# Designing a minibinder for a Bacillus phosphopantetheine-binding protein

A serine at the start of a helix is the landmark of this site, flanked in sequence by an aspartate and an isoleucine. It belongs to the target, a phosphopantetheine-binding protein from Bacillus, possibly represented here by a single domain.

Target sequence: MRKVSRQGVEYIAPCTPTEQALVTAWESVLGVKRIGLLDNFYDLGGDSIKSIQVSSRLFQAGYKVEMKHLLKYPTIGATQRIC

Starting minibinder, 94 residues: QLYFKSKKARELFIILYKKIIKLLKENPNEIILVEASDKEDGVVVDLAFENGKFILFVRDKKGEGDLVEFTKEQLDKLFEKAEKNGDAYIKINQ

Here is the predicted structure of the unmutated complex.
């Protein structure tokens, strides 16, 4: 797991099954541990290609989250509110 | 309304349009995404195809920006305008 700076970002743990699935997918694709709901995907080393990988991981876990929502909403908290 | 707020964003879009059309012709049933960025202007352009629609996202490195969906016909018209104009401001809500 890579260390990533998160200065000024409050940690809010995943609580719902959907939030946990998103955290698991992000951690797997980004190689980062302890992802919270307010962490920004792009700040953690994400890019649009990795968003496709996240979408694929979520689909395999039974969650259909469109790539456009993953691109537009760079935090898990914002993504869940759209879904 | 989507505007190419910088000349660089318009230039990147032109490049990505050509790439995605070629890739889609070769891979018609796939989710396709192409991306380009410019460090000096801090602009990133994402152009994607998913579920029969094109997605254009003009953003900064933190993901703040404008995301608009297009049919192919609408995207082709945007491309034509982008090639003609140096500083194209194109309304997208039509």

Every structure and binding effect described here is computed, not measured. Each step makes one or two replacements in the incumbent, the best design so far, and they carry forward only if the variant ranks higher. Target residues, such as the serine S48, are always labelled as the target's; all others are the binder's.

## The sheet and its loops

### Step 1. What does F57Y do in strand 3?

Prediction: The variant ranks lower. F57 rests against target L71, and tyrosine keeps that contact while also reaching target K72. The added hydroxyl may be costly to bury, though the contacts alone do not explain the drop.

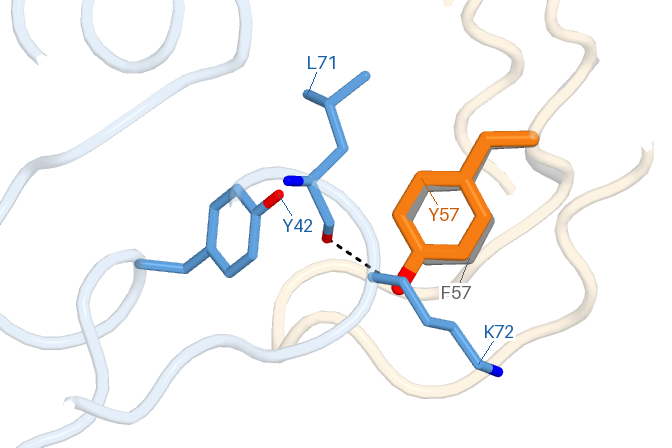
F57Y beside target Y42, L71 and K72, with the old side chain gray, the new one orange and target residues blue. Dashes in these pictures mark polar contacts in a single prediction; the description keeps to bonds found in a majority of the models.

### Step 2. How does L47F fare in strand 2?

Prediction: Binding is essentially unchanged in the model. Neither side chain makes lasting contact with the target. Elsewhere, R59 loses its hydrogen bond to target S48, which suggests that bond is dispensable.

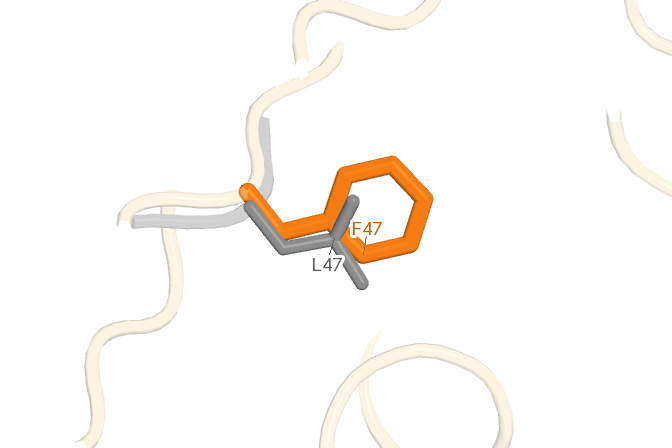
L47F, with no target residue near enough to draw.

### Step 3. What follows from E50T+K62M?

Prediction: Modelled binding is greatly reduced. In strand 2, E50 lies against target M67 and hydrogen-bonds to its backbone. Loop residue K62 forms a salt bridge with target D43 and bonds through its own backbone to target N40. The variant cannot be placed reliably. Methionine cannot form the salt bridge, a plausible cost, but either replacement could be responsible.

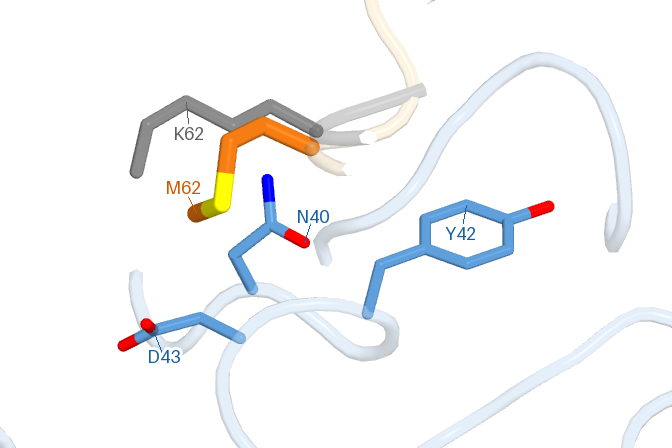
K62M with target N40, Y42 and D43.

### Step 4. What does I32Q+V34A do in strand 1?

Prediction: It ranks higher and becomes the incumbent. Neither position engages the target steadily, before or after, and R59 loses its hydrogen bond to target S48. The contacts leave this gain unexplained.

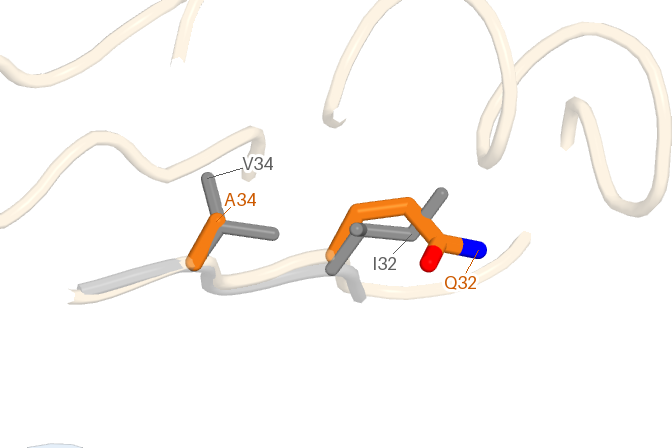
I32Q+V34A, with no target residue within drawing range.

## Around target S48 and the neighboring surface

### Step 5. How do the loop replacements I31L+N51K compare?

Prediction: They rank about level with the incumbent. Position 31 trades target M67 for target I52, and L33 also loses touch with target M67. The hydrogen bond from N51 to target E66 gives way to a glancing lysine contact. These shifts may offset one another or simply matter little.

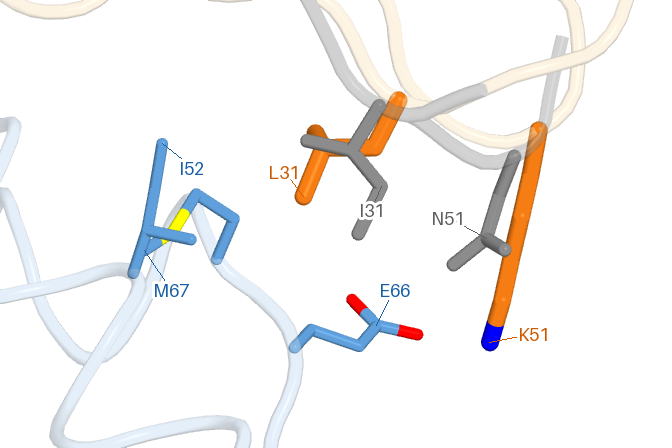
I31L+N51K with target I52, E66 and M67.

### Step 6. What happens with L33A in strand 1?

Prediction: Computed binding is improved, and L33A carries forward. Leucine touches target S48, I49, I52 and M67; alanine keeps only target S48 and I52. Around it, I31 now meets target I52, D46 settles against target S48 and A48 reaches target M67, although E35 loses a hydrogen bond to target S48. The smaller side chain probably lets the sheet sit closer.

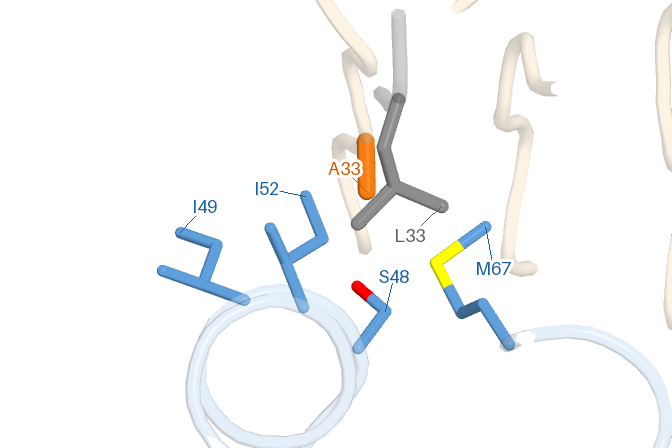
L33A with target S48, I49, I52 and M67.

### Step 7. Where does I31P+E35L rank?

Prediction: It ranks higher, making it the new incumbent. Proline preserves the loop's contact with target I52. In strand 1, E35's hydrogen bond to the backbone of target S48 is exchanged for leucine packing against target D47 and I49, and A33 gains target I49. E50 and N51 lose contacts with target E66, and E50 its bond to the backbone of target K68. Covering nonpolar target I49 may outweigh these losses, but neither replacement is tested alone.

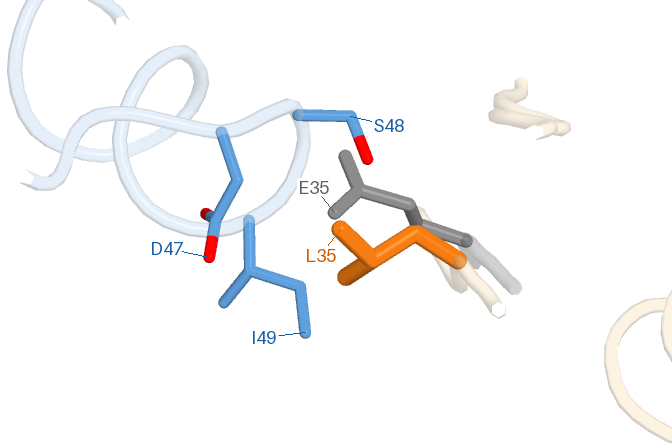
E35L with target D47, S48 and I49.

### Step 8. What is the effect of A34L+G65E?

Prediction: The variant is far less likely to bind, by the model. A34 only grazes target S48, while the backbone of G65, in strand 4, hydrogen-bonds to target K72. No dependable complex emerges afterward. Glutamate might obstruct that close backbone approach, or leucine might disturb the binder's own packing.

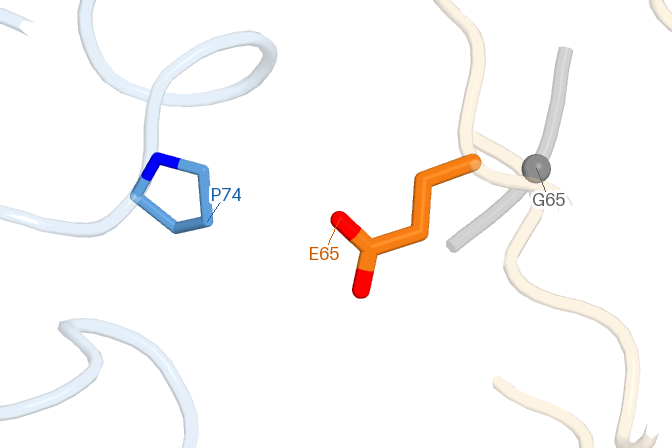
G65E with target P74.

### Step 9. How does the model treat L35E+R59Q?

Prediction: It ranks far lower. L35 covers target D47 and I49, and R59, in strand 3, leans on target Y42; the variant's placement is uncertain. Glutamate puts negative charge near target D47, while glutamine lacks the flat, charged group that suits arginine to an aromatic ring. Earlier incumbents tolerate E35, which casts some suspicion on R59Q.

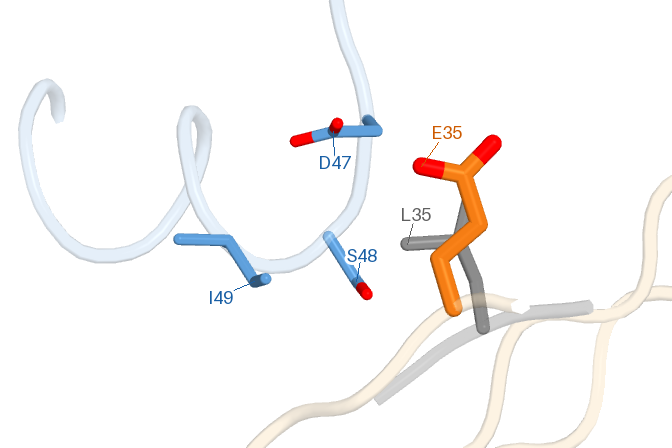
L35E with target D47, S48 and I49.

### Step 10. What comes of A33M+K61V?

Prediction: Expected binding is sharply reduced. Methionine retains alanine's contacts with target S48, I49 and I52 and adds target M67, but L67 parts from target K72. Loop position 61 skims target Y42 either way. Given step 6, bulk at position 33 is the likelier cause: a side chain can touch more while holding its neighbors away.

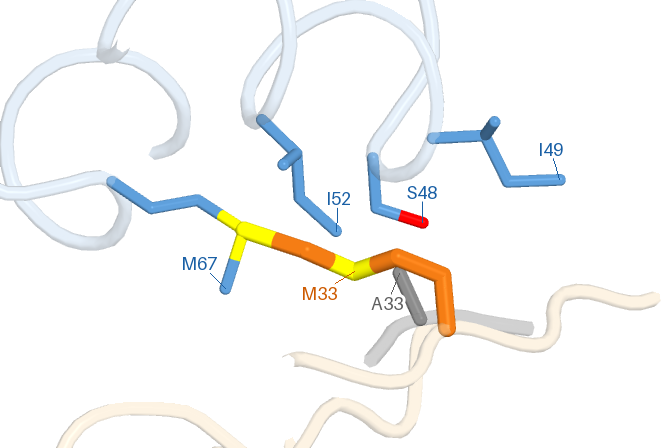
A33M with target S48, I49, I52 and M67.

## The flanks at target M67 and Y42

### Step 11. What does E50D do in strand 2?

Prediction: Modelled binding is about unchanged, so E50 stays. The shorter aspartate still lies against target M67 but no longer bonds to its backbone. That hydrogen bond appears to contribute little.

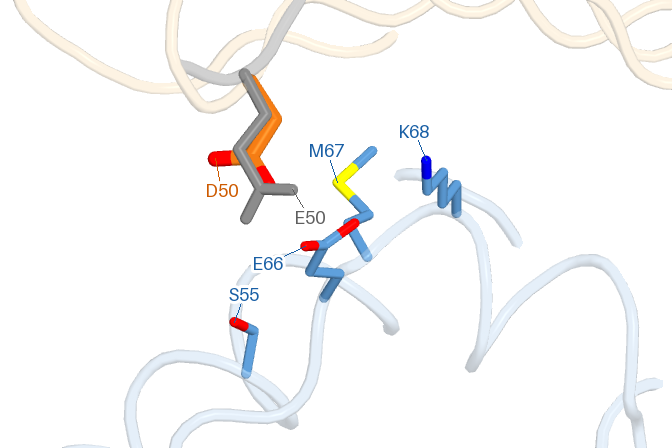
E50D with target S55, E66, M67 and K68.

### Step 12. How does K61Q+G63I fare?

Prediction: It ranks far below the incumbent. K61 and G63 both brush target Y42. Afterward Q61 has no lasting contact, while I63, in strand 4, presses on the ring. K62 loses its backbone bond to target N40 and its packing against target D43, and L35 leaves target I49. The branched isoleucine may wedge this edge open.

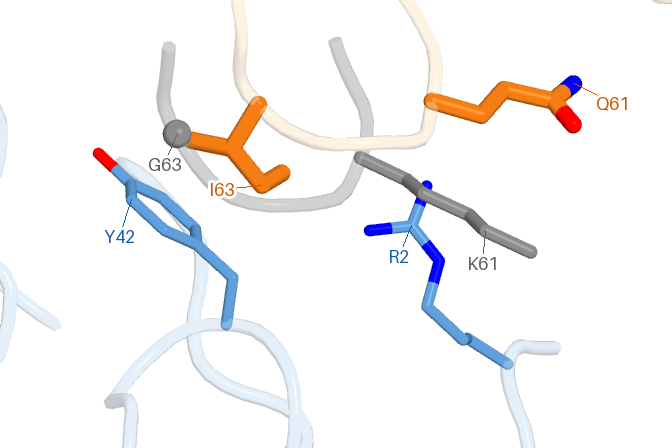
K61Q+G63I with target R2 and Y42.

### Step 13. What follows from R59Q+E69K?

Prediction: By the model, binding becomes much less likely. In the incumbent, R59 rests on target Y42, and E69, in strand 4, lies along target K68 in a salt bridge. The variant finds no convincing arrangement. Lysine would turn that attraction into repulsion, but R59Q also features in step 9, so the cause remains unassigned.

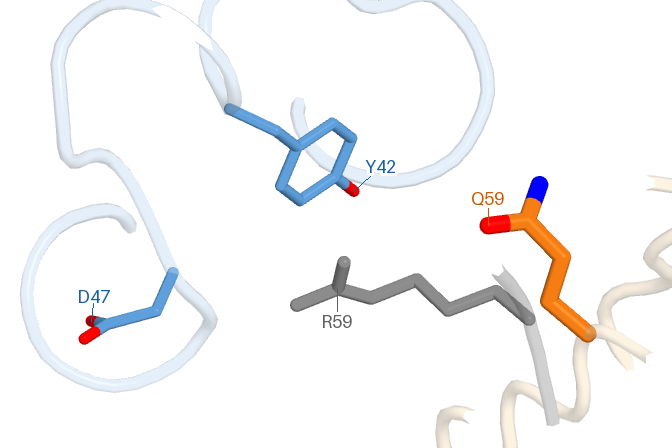
R59Q with target Y42 and D47, the variant overlaid on the earlier design's pose.

### Step 14. Where does A48V+E50P rank?

Prediction: It ranks about the same, and the incumbent stays. Within strand 2, position 48 shifts from target M67 to target L71, while proline keeps touching target M67 without the hydrogen bond. I55 gains target L71 and A33 loses target I52. Nonpolar contact seems sufficient at position 50, at least alongside V48.

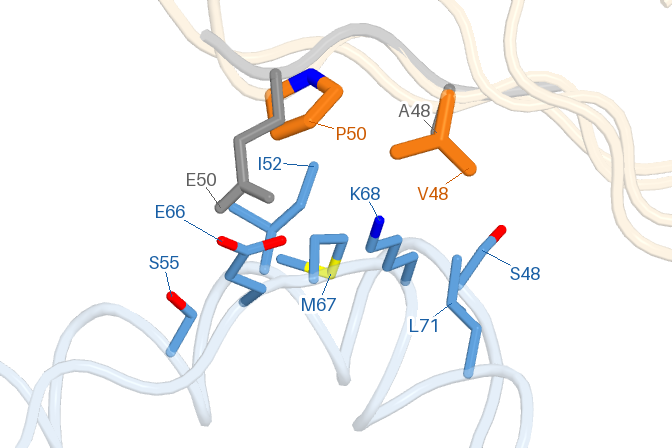
A48V+E50P with nearby target residues, including I52, M67 and L71.

## The nonpolar surface from target I52 to L71

### Step 15. What happens with P31L+F57I?

Prediction: Computed binding is greatly reduced. P31 touches target I52, whereas L31 makes no steady contact. F57 spans target L71 and K72, but isoleucine reaches only the former. A33 also comes away from target S48, I49 and I52. Since L31 is tolerated in step 5, losing the ring may matter more, though the surrounding sequence differs.

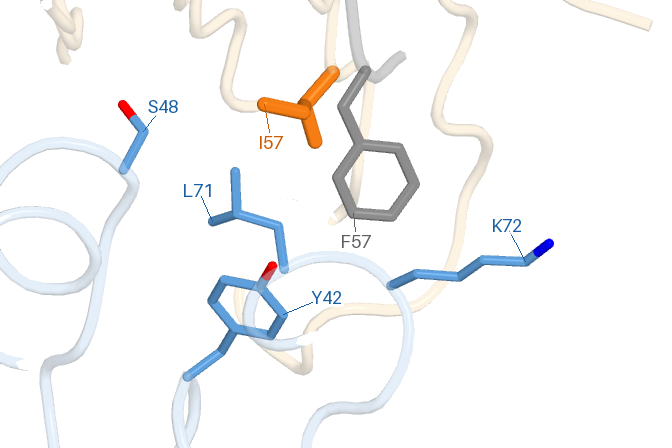
F57I with target Y42, S48, L71 and K72.

### Step 16. What is the effect of A33Q+D46T?

Prediction: The design ranks much lower. In the incumbent, A33 nestles against target S48, I49 and I52, and D46, in strand 2, hydrogen-bonds to target S48. The variant docks differently: Q33 bonds to target S55 and the backbone of target M67, and T46 meets target I52. These new bonds apparently fail to compensate for the original fit around the serine.

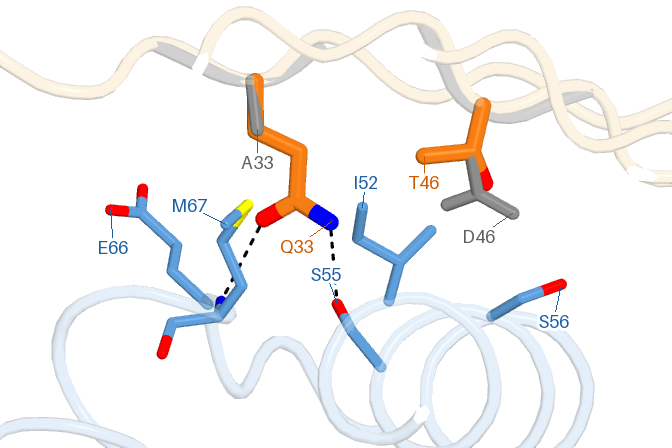
A33Q+D46T with target I52, S55 and M67, the old binder overlaid on the new pose.

### Step 17. How does A33L+E50R compare?

Prediction: The model finds it far less likely to bind. A33 sits by target S48, I49 and I52, and E50 by target M67; the variant yields no trustworthy structure for comparison. Leucine reverses the favorable change of step 6, and arginine brings positive charge near target K68. Both could contribute.

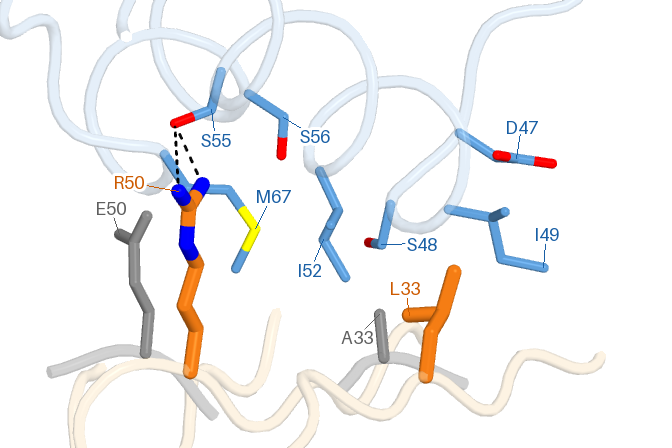
A33L+E50R with nearby target residues, including S48, I49, I52 and M67.

### Step 18. What comes of Q32L+K61R?

Prediction: Expected binding is roughly unchanged, and neither replacement is kept. Q32 grazes target I52, and leucine adds only a faint touch on target M67. Arginine, like lysine, skims target Y42. Both positions seem peripheral.

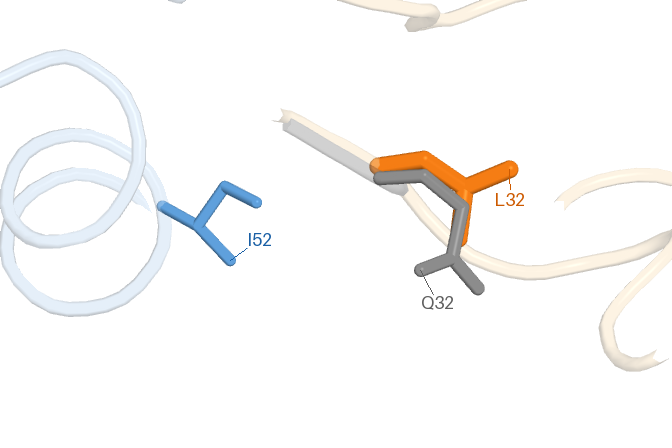
Q32L with target I52.

### Step 19. What does F57V do in strand 3?

Prediction: Modelled binding is reduced. Phenylalanine lies against target L71 and K72, whereas valine scarcely reaches target Y42 and L71. K62 loses its backbone bond to target N40, and L67 and E69 stop packing against target K68. N51 gains a hydrogen bond to target E66, but E50 also approaches that like charge. Valine is probably too small to seat the sheet in the same way.

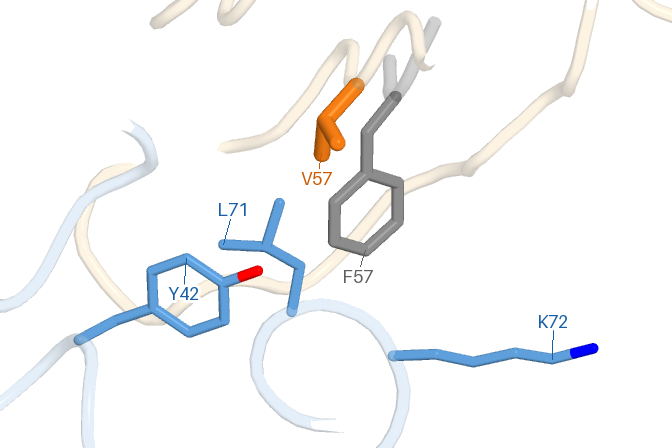
F57V with target Y42, L71 and K72.

## The whole interface

The best design comes from step 7 and carries I31P+I32Q+L33A+V34A+E35L. It ranks far higher than the start, and its interface is predicted with confidence.

Final sequence: QLYFKSKKARELFIILYKKIIKLLKENPNEPQAALASDKEDGVVVDLAFENGKFILFVRDKKGEGDLVEFTKEQLDKLFEKAEKNGDAYIKINQ

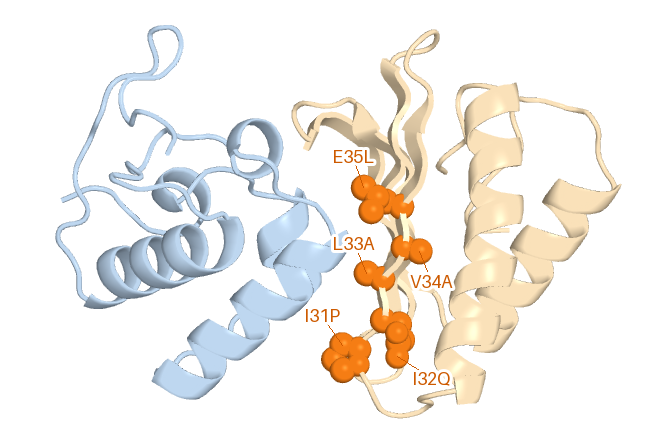
The final complex, with the target pale blue, the binder pale orange and side chains that differ from the start as orange spheres.

Around target S48, I49 and I52, the predictions favor a close, largely nonpolar fit. Alanine at position 33 has the clearest support, since it improves the ranking alone. P31 and L35, favored as a pair, flank it, while D46 supplies a hydrogen bond to the target serine.

Over target L71 and K72, they favor phenylalanine at position 57, ahead of tyrosine or valine. A48, I55 and L67 extend the nonpolar surface across target M67, K68 and K72. Position 50 tolerates aspartate, or proline together with V48.

At the edges, the favored design pairs K62 with target D43, E69 with target K68 and R59 with target Y42, and keeps glycine at positions 63 and 65. This evidence comes from paired replacements, so each residue's share is uncertain. The predictions argue against enlarging position 33, altering the ring at 57, adding bulk at those glycines, and removing or reversing those edge charges.